# Substitutions in a nanobody against a bacterial protein

The target is a bacterial gamma-butyrobetaine hydroxylase-like N-terminal domain-containing protein.

Target sequence: MKITTISIFMSDLAIAWDDQTSGVIELKKLRKLCPCAFCSGEKDVFGNVYKGKRTLSENSYRLLRFEKVGLYGIRLFWADGHHDGIYTYEMLKSLTENEN

Starting nanobody, numbered sequentially along the chain: EVQLVESGGRLVRTGGSLRLSCAASGSTSDITIMGWFRQAPGKEREVVALIVVPFGSIWHADFVKGRFTISRDNAKNTVYLQMNSLKPEDTAVYYCAAHVGDSQGPYWGQGTQVTVSS

This is the structural model for those sequences.
């Protein structure tokens, strides 16, 4: 599956998919669930969360832009300078379904 | 460049209905999403409903599901928000927004005031 539209609306990310479905994900949720090694931990897929060394601020939840990565995901660029997370299309689709 | 003009906001009673309109003009051929946001006094602006162009997929926030419906008239580049079963907590300035392509942020209208009295 592919994303056909991504739009940043202040505190939410709106996504449309090639199967004609769409959804909205809160930016705070995306940041809290960032899949990078620093945010999620190297062994930490299943529960033990070591927050990265960064203190989160209001800028940690403000999304500046995104870039597509291969054919499978996007990288998010946050106002605090964090950009290490690659969010797969599968993860994004799952998050939009859980929001509604 | 896109300009958005909202209309239809007014005072209504609890339980009443109201229809908001948003007309888009200018370089509208690349609009990919349109939607409605609202901002109550002392609160942050929040998303109410979105509609994806061209296939028309819609999304509504949970707090309005079953009461509000977004729709679009392609021929007029106009989106609507049908608001039913209005509550005092729906009182806010309602803003239309449009996203154009991948690289531009949203364009915003000036807002239209909706006031719901008890």

Nothing here comes from an assay: the structures and every effect on binding are a model's predictions.

Trial 1. With arginine in place of the binder's Ser57 in CDR2 and tyrosine in place of Asp102 in CDR3, predicted affinity falls sharply. Ser57 originally hydrogen bonds to target Gln20 and Ser22, while Asp102 only grazes target Phe66. The variant cannot be placed reliably on the target, and neither substitution can be blamed alone.

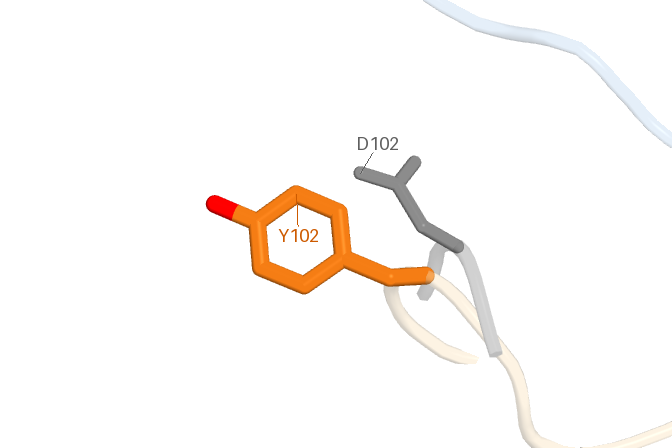
Tyrosine (orange) in place of Asp102 (gray), overlaid on the earlier pose, with no target residue (blue elsewhere) close enough to draw. Each close-up shows one of several predicted models, with close polar atoms joined by dashes; only those that persist from model to model count as bonds in the text.

Trial 2. Once isoleucine is introduced in place of Pro54 in CDR2, the modeled interaction strengthens, making this the current lead. Neither residue holds a target contact, so the effect is probably indirect, perhaps through a less constrained loop. Binder Asp102 gains a hydrogen bond to the target's Ile6 backbone and rests against its Phe66, while binder Ser57 loses two bonds to the target backbone.

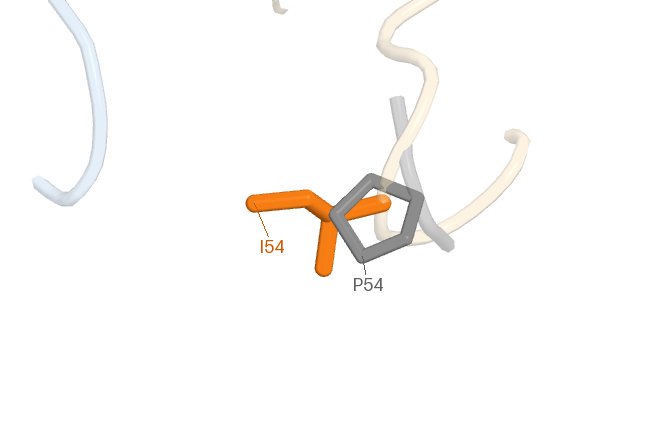
Isoleucine in place of Pro54, with no target residue close enough to draw.

Trial 3. With histidine in place of Gly105 in CDR3, the predicted interface is less stable. Unlike glycine, histidine engages the target, touching Ile8 and bonding to the Leu64 backbone. However, binder His99 and Asp102 lose their hydrogen bonds to the target backbone, which may outweigh that gain.

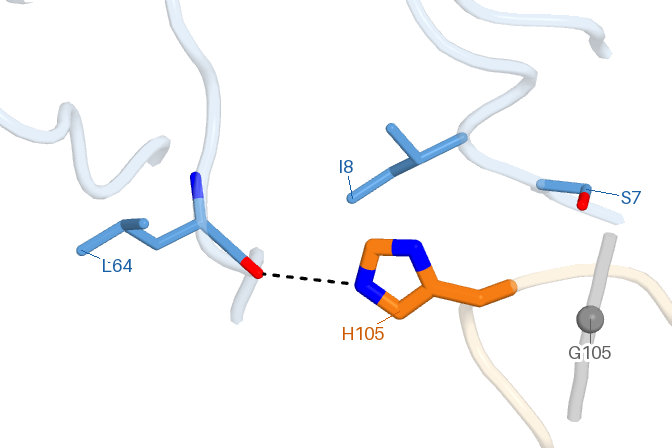
Histidine in place of Gly105, beside target Ser7, Ile8 and Leu64.

Trial 4. With valine in place of Ser57 and phenylalanine in place of His99 in CDR3, the computed interaction suffers badly. In the current lead, Ser57 hydrogen bonds to target Ser22, and His99 to the target's Ile8 backbone. Neither new side chain can form such bonds, a possible explanation, though no dependable complex emerges to check it against.

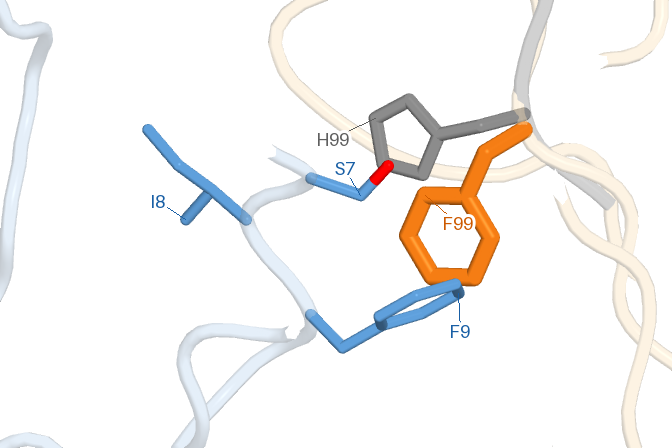
Phenylalanine in place of His99, overlaid on the earlier pose beside target Ser7, Ile8 and Phe9.

Trial 5. Modeled here is asparagine in place of His99, and it appears to impair binding. Asparagine still lies against target Ser7 and Phe9, but bonds to Ser7 instead of the Ile8 backbone. Binder Ser57 and Asp102 each lose a hydrogen bond too. Polarity alone seems insufficient without histidine's reach and shape.

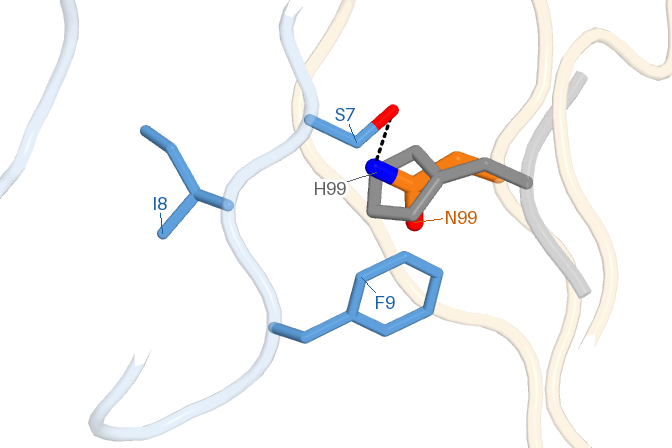
Asparagine in place of His99, beside target Ser7, Ile8 and Phe9.

Trial 6. With leucine in place of Ser57 and arginine in place of Trp59, both in CDR2, predicted affinity drops steeply. The pair removes a hydroxyl bonded to target Ser22 and a broad ring covering target Gly23, Val24 and Asn100. Either loss could matter, and the variant's position on the target is uncertain.

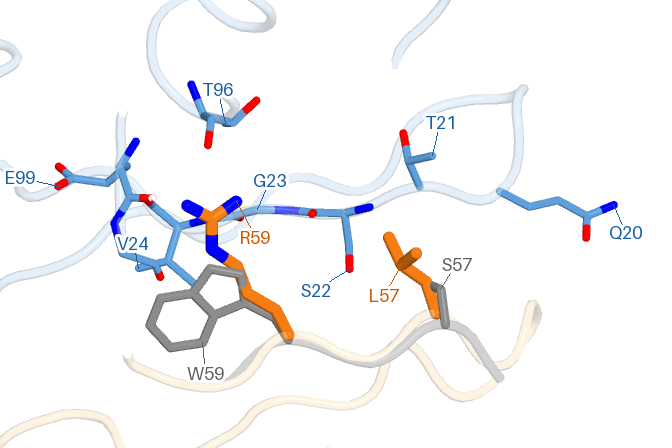
Leucine in place of Ser57 and arginine in place of Trp59, overlaid on the earlier pose near target Ser22, Gly23, Val24 and Asn100.

Trial 7. Once glycine stands in place of Asp102, the modeled interaction weakens. In the current lead, the aspartate hydrogen bonds to the target's Thr5 and Ile6 backbone and touches its Phe66. Glycine keeps none of these contacts, which plausibly explains the cost.

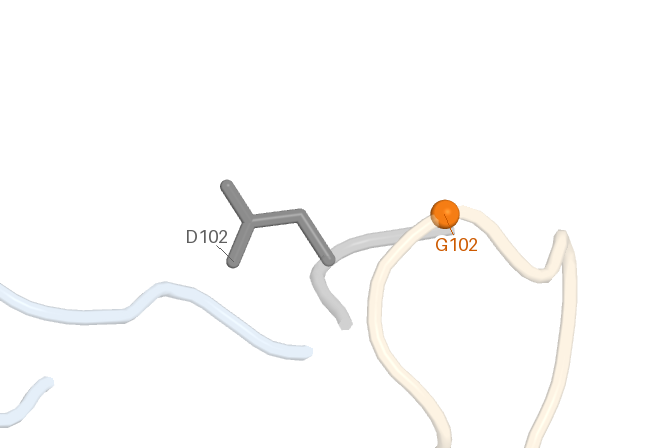
Glycine in place of Asp102, with the old binder overlaid on the new pose and no target residue close enough to draw.

Trial 8. With leucine in place of Phe55 in CDR2 and serine in place of Asp102, the predicted interface is less stable. Leucine preserves the contacts with target Thr4 and Gln20, but serine loses aspartate's hydrogen bonds and only brushes target Ile6 and Phe66. That resembles the previous trial, although leucine may also contribute.

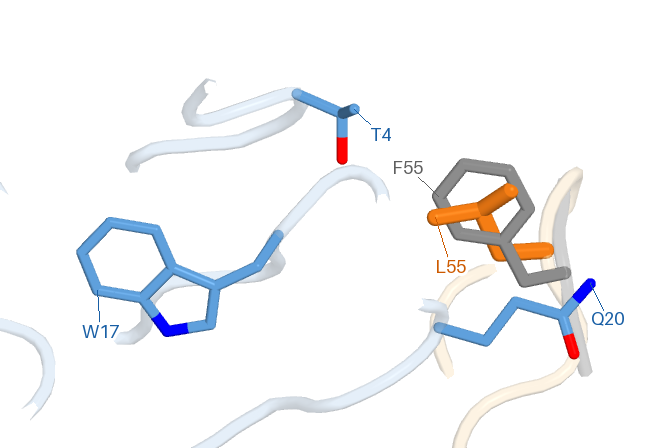
Leucine in place of Phe55, beside target Thr4, Trp17 and Gln20.

Trial 9. With tyrosine in place of Trp59, the computed interaction suffers. Tryptophan spans target Gly23, Val24 and Asn100, whereas tyrosine retains only Val24. This patch seems to reward the wider surface of a double ring.

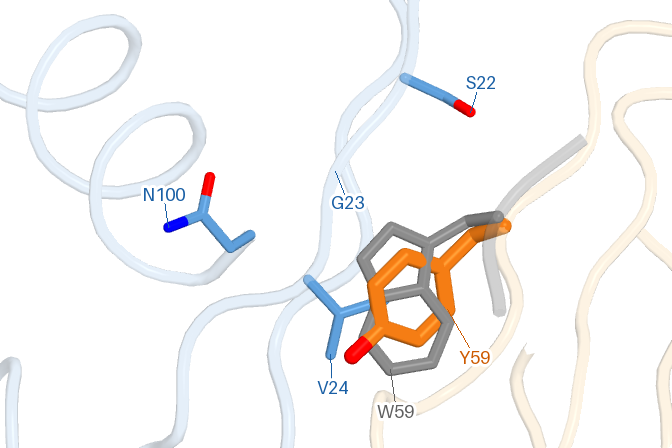
Tyrosine in place of Trp59, beside target Ser22, Gly23, Val24 and Asn100.

Trial 10. Methionine in place of Ile33 in CDR1 and alanine in place of Pro106 in CDR3 are modeled together, and they appear to enhance binding. Both enter the current lead. Where isoleucine only skims the target, the longer, flexible methionine settles against Thr5, Phe9, Ala14, Ile15 and Ala16. Alanine keeps proline's contact with target Phe9. Binder Glu44 gains a salt bridge to target Lys28, and binder His99 shifts its backbone partner from target Ile8 to Ile6. The credit cannot be divided between the substitutions.

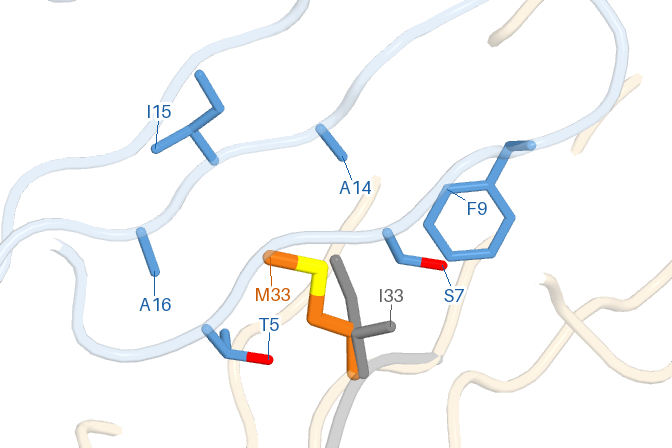
Methionine in place of Ile33, beside target Thr5, Ser7, Phe9, Ala14, Ile15 and Ala16.

Trial 11. With isoleucine in place of Ala106, predicted affinity falls sharply. Contact with target Phe9 survives, but binder Glu44 loses its salt bridge, and binder His99 and Gln104 lose bonds to the target backbone. The bulky, branched side chain may push CDR3 out of alignment.

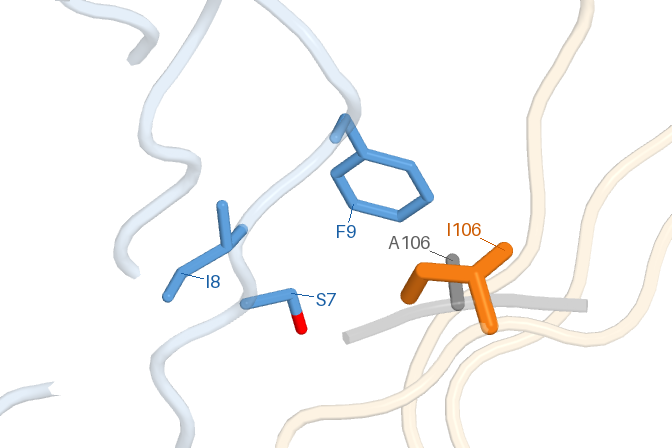
Isoleucine in place of Ala106, beside target Ser7, Ile8 and Phe9.

Trial 12. Once threonine is in place of Ser57 and histidine in place of Gly105, the modeled interaction strengthens, and the current lead takes both. Threonine, like serine here, hardly meets the target. Histidine again touches target Ile8 and bonds to the Leu64 backbone, and now binder Ala106 pairs backbone to backbone with target Ile8. Proline, present in trial 3, lacks an amide hydrogen for such pairing. That may explain the reversal, though threonine's share is unknown.

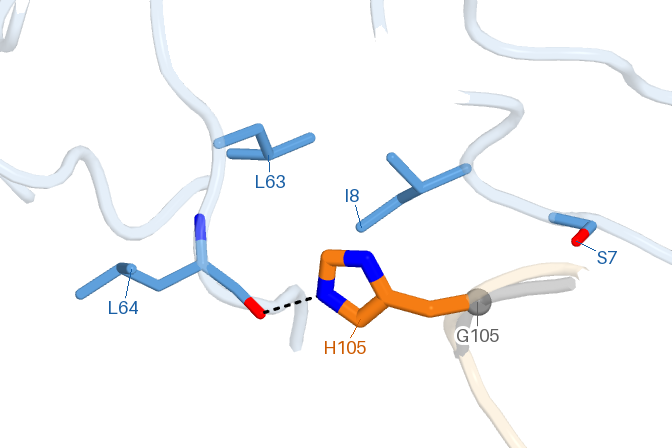
Histidine in place of Gly105, beside target Ser7, Ile8, Leu63 and Leu64.

Trial 13. With methionine in place of Gln104 and isoleucine in place of His105, both in CDR3, the predicted interface is far less stable. The old pair hydrogen bonds to the target backbone at Ile8, Leu64 and Phe66. Methionine spreads over target Ile8 and Leu63 through Phe66 without those bonds, and isoleucine has no lasting contact. Hydrophobic contact seems a poor replacement here.

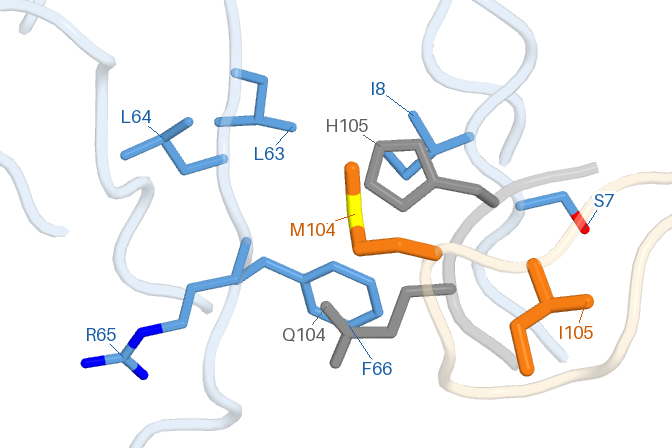
Methionine in place of Gln104 and isoleucine in place of His105, beside target Ile8 and Leu63 through Phe66.

Trial 14. With glycine in place of Asp102, the computed interaction benefits, and this becomes the current lead. Unlike in trial 7, the aspartate has no stable target contact to lose, and glycine makes none either. Shedding an idle charge or freeing the backbone may help the loop settle. Elsewhere, binder Met33 trades target Ile15 and Ala16 for Ile6, and binder His99 regains target Phe9.

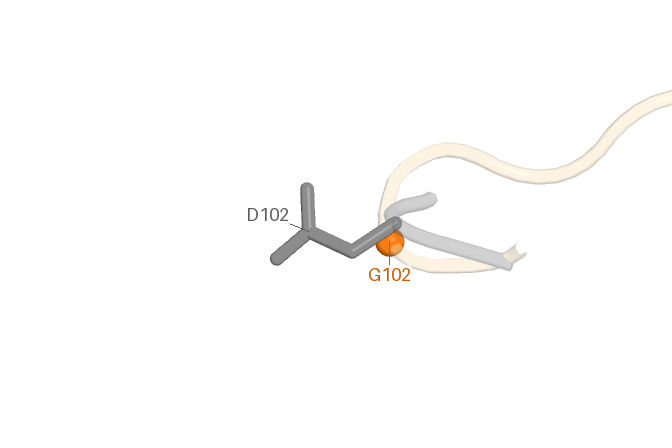
Glycine in place of Asp102, with no target residue close enough to draw.

Trial 15. Modeled here is tyrosine in place of Ala106, and it appears to impair binding severely. Alanine sits against target Phe9 while its backbone bonds to target Ile8. The variant has no trustworthy bound arrangement, but crowding would fit both this result and the one for isoleucine.

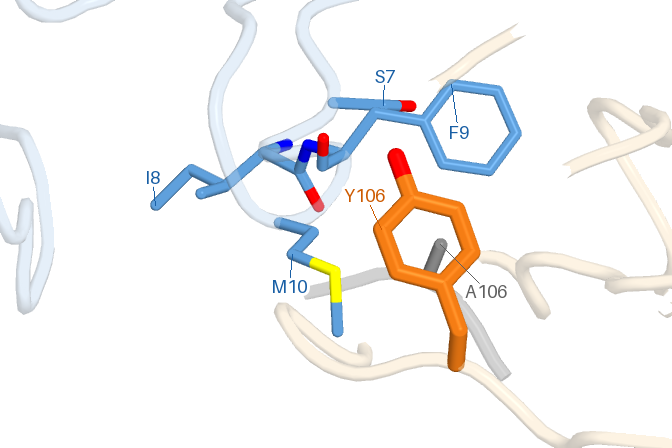
Tyrosine in place of Ala106, beside target Ser7, Ile8, Phe9 and Met10.

Trial 16. With asparagine in place of His99 and proline in place of Ala106, predicted affinity drops steeply. Asparagine exchanges histidine's bonds to target Thr5 and Ile6 for one to Ser7, and lets go of Phe9. Proline still touches target Phe9 but loses the backbone bond to Ile8. Both changes plausibly loosen the hold on this strand.

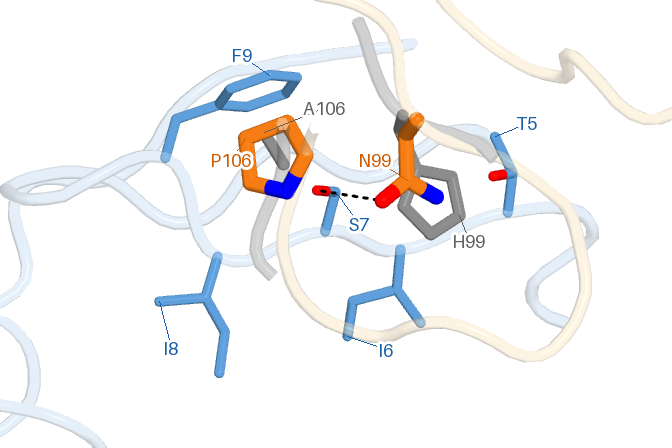
Asparagine in place of His99 and proline in place of Ala106, beside target Thr5 through Phe9.

Trial 17. Once aspartate is in place of Phe55 and leucine in place of His99, the modeled interaction weakens greatly. The small, charged aspartate keeps none of the ring's contacts with target Thr4, Trp17 and Gln20. Leucine touches only target Ser7 and cannot supply histidine's hydrogen bonds. Either loss could be responsible.

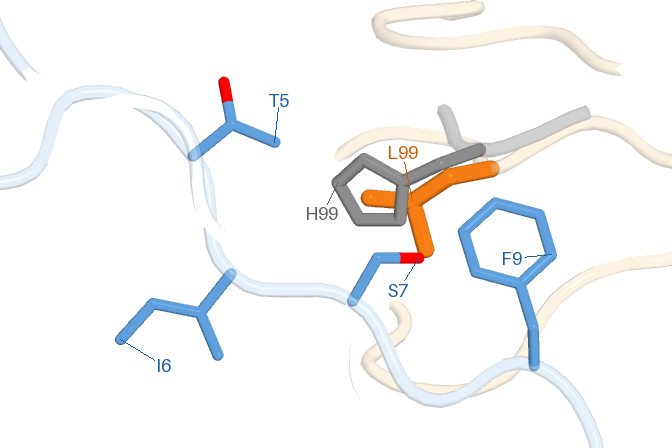
Leucine in place of His99, beside target Thr5, Ile6, Ser7 and Phe9.

Trial 18. With asparagine in place of Val52 in CDR2 and valine in place of Ala106, the predicted interface is much less stable. Asparagine swaps a nonpolar contact with target Ala16 for a hydrogen bond to Thr5. The new valine keeps target Phe9 but loses the backbone pairing with Ile8. Crowding at 106 would fit again, though the two effects are not separated.

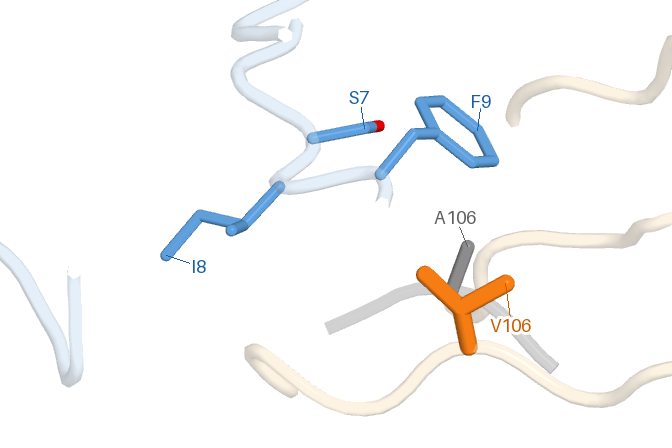
Valine in place of Ala106, beside target Ser7, Ile8 and Phe9.

Trial 19. With leucine in place of Phe55 and isoleucine in place of His99, the computed interaction suffers badly. Leucine merely grazes target Thr4, giving up Trp17 and Gln20. Isoleucine stays against target Ser7 and Phe9 without histidine's hydrogen bonds. Reduced packing and lost bonds may both contribute.

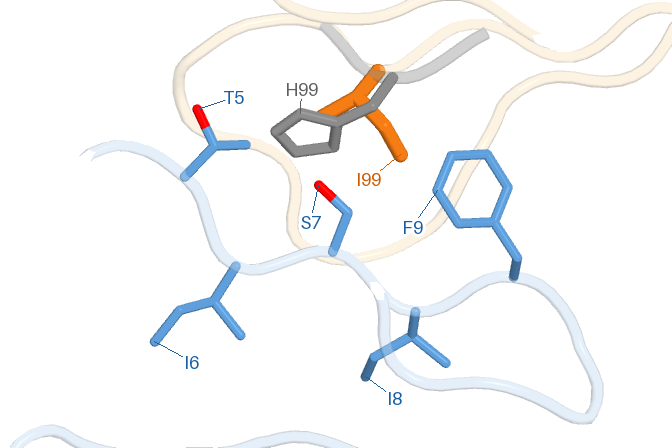
Isoleucine in place of His99, beside target Thr5 through Phe9.

The best design overall comes from trial 14 and is predicted to bind far better than the start. It carries forward Met33, Ile54, Thr57, Gly102, His105 and Ala106.

Final sequence: EVQLVESGGRLVRTGGSLRLSCAASGSTSDITMMGWFRQAPGKEREVVALIVVIFGTIWHADFVKGRFTISRDNAKNTVYLQMNSLKPEDTAVYYCAAHVGGSQHAYWGQGTQVTVSS

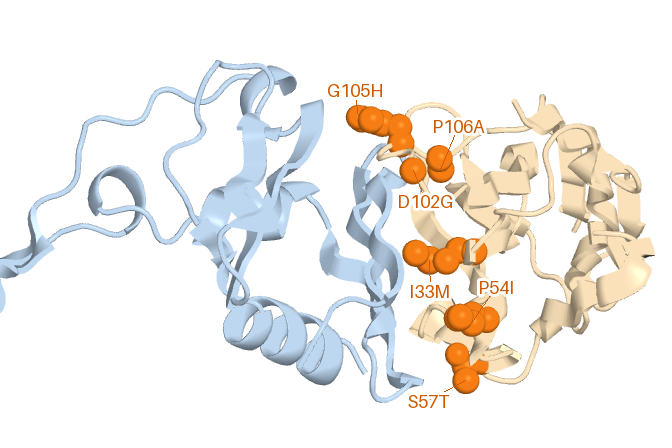
The final complex, with the target pale blue, the binder pale orange and side chains that differ from the start as orange spheres.

The predictions favor a binder that follows the target's Thr4 to Phe9 strand, bonding to its backbone and surrounding Phe9 with the binder's Met33, Phe37, Leu50, Ala97 and Trp108. In CDR3, they favor histidine at 99 for combined packing and hydrogen bonding, polar Gln104 and His105 reaching the target backbone at Phe66 and Leu64, and a small alanine at 106. In CDR2, they favor the broad aromatics Phe55 and Trp59, with indirect help from Ile54.

Context matters: His105 features in a predicted gain only alongside Ala106 and Thr57, and Gly102 only once the aspartate has lost its contacts. The predictions argue against bulk at binder position 106, a smaller ring at 59 and any tested replacement for His99, and against trading CDR3's hydrogen bonds for hydrophobic contact alone.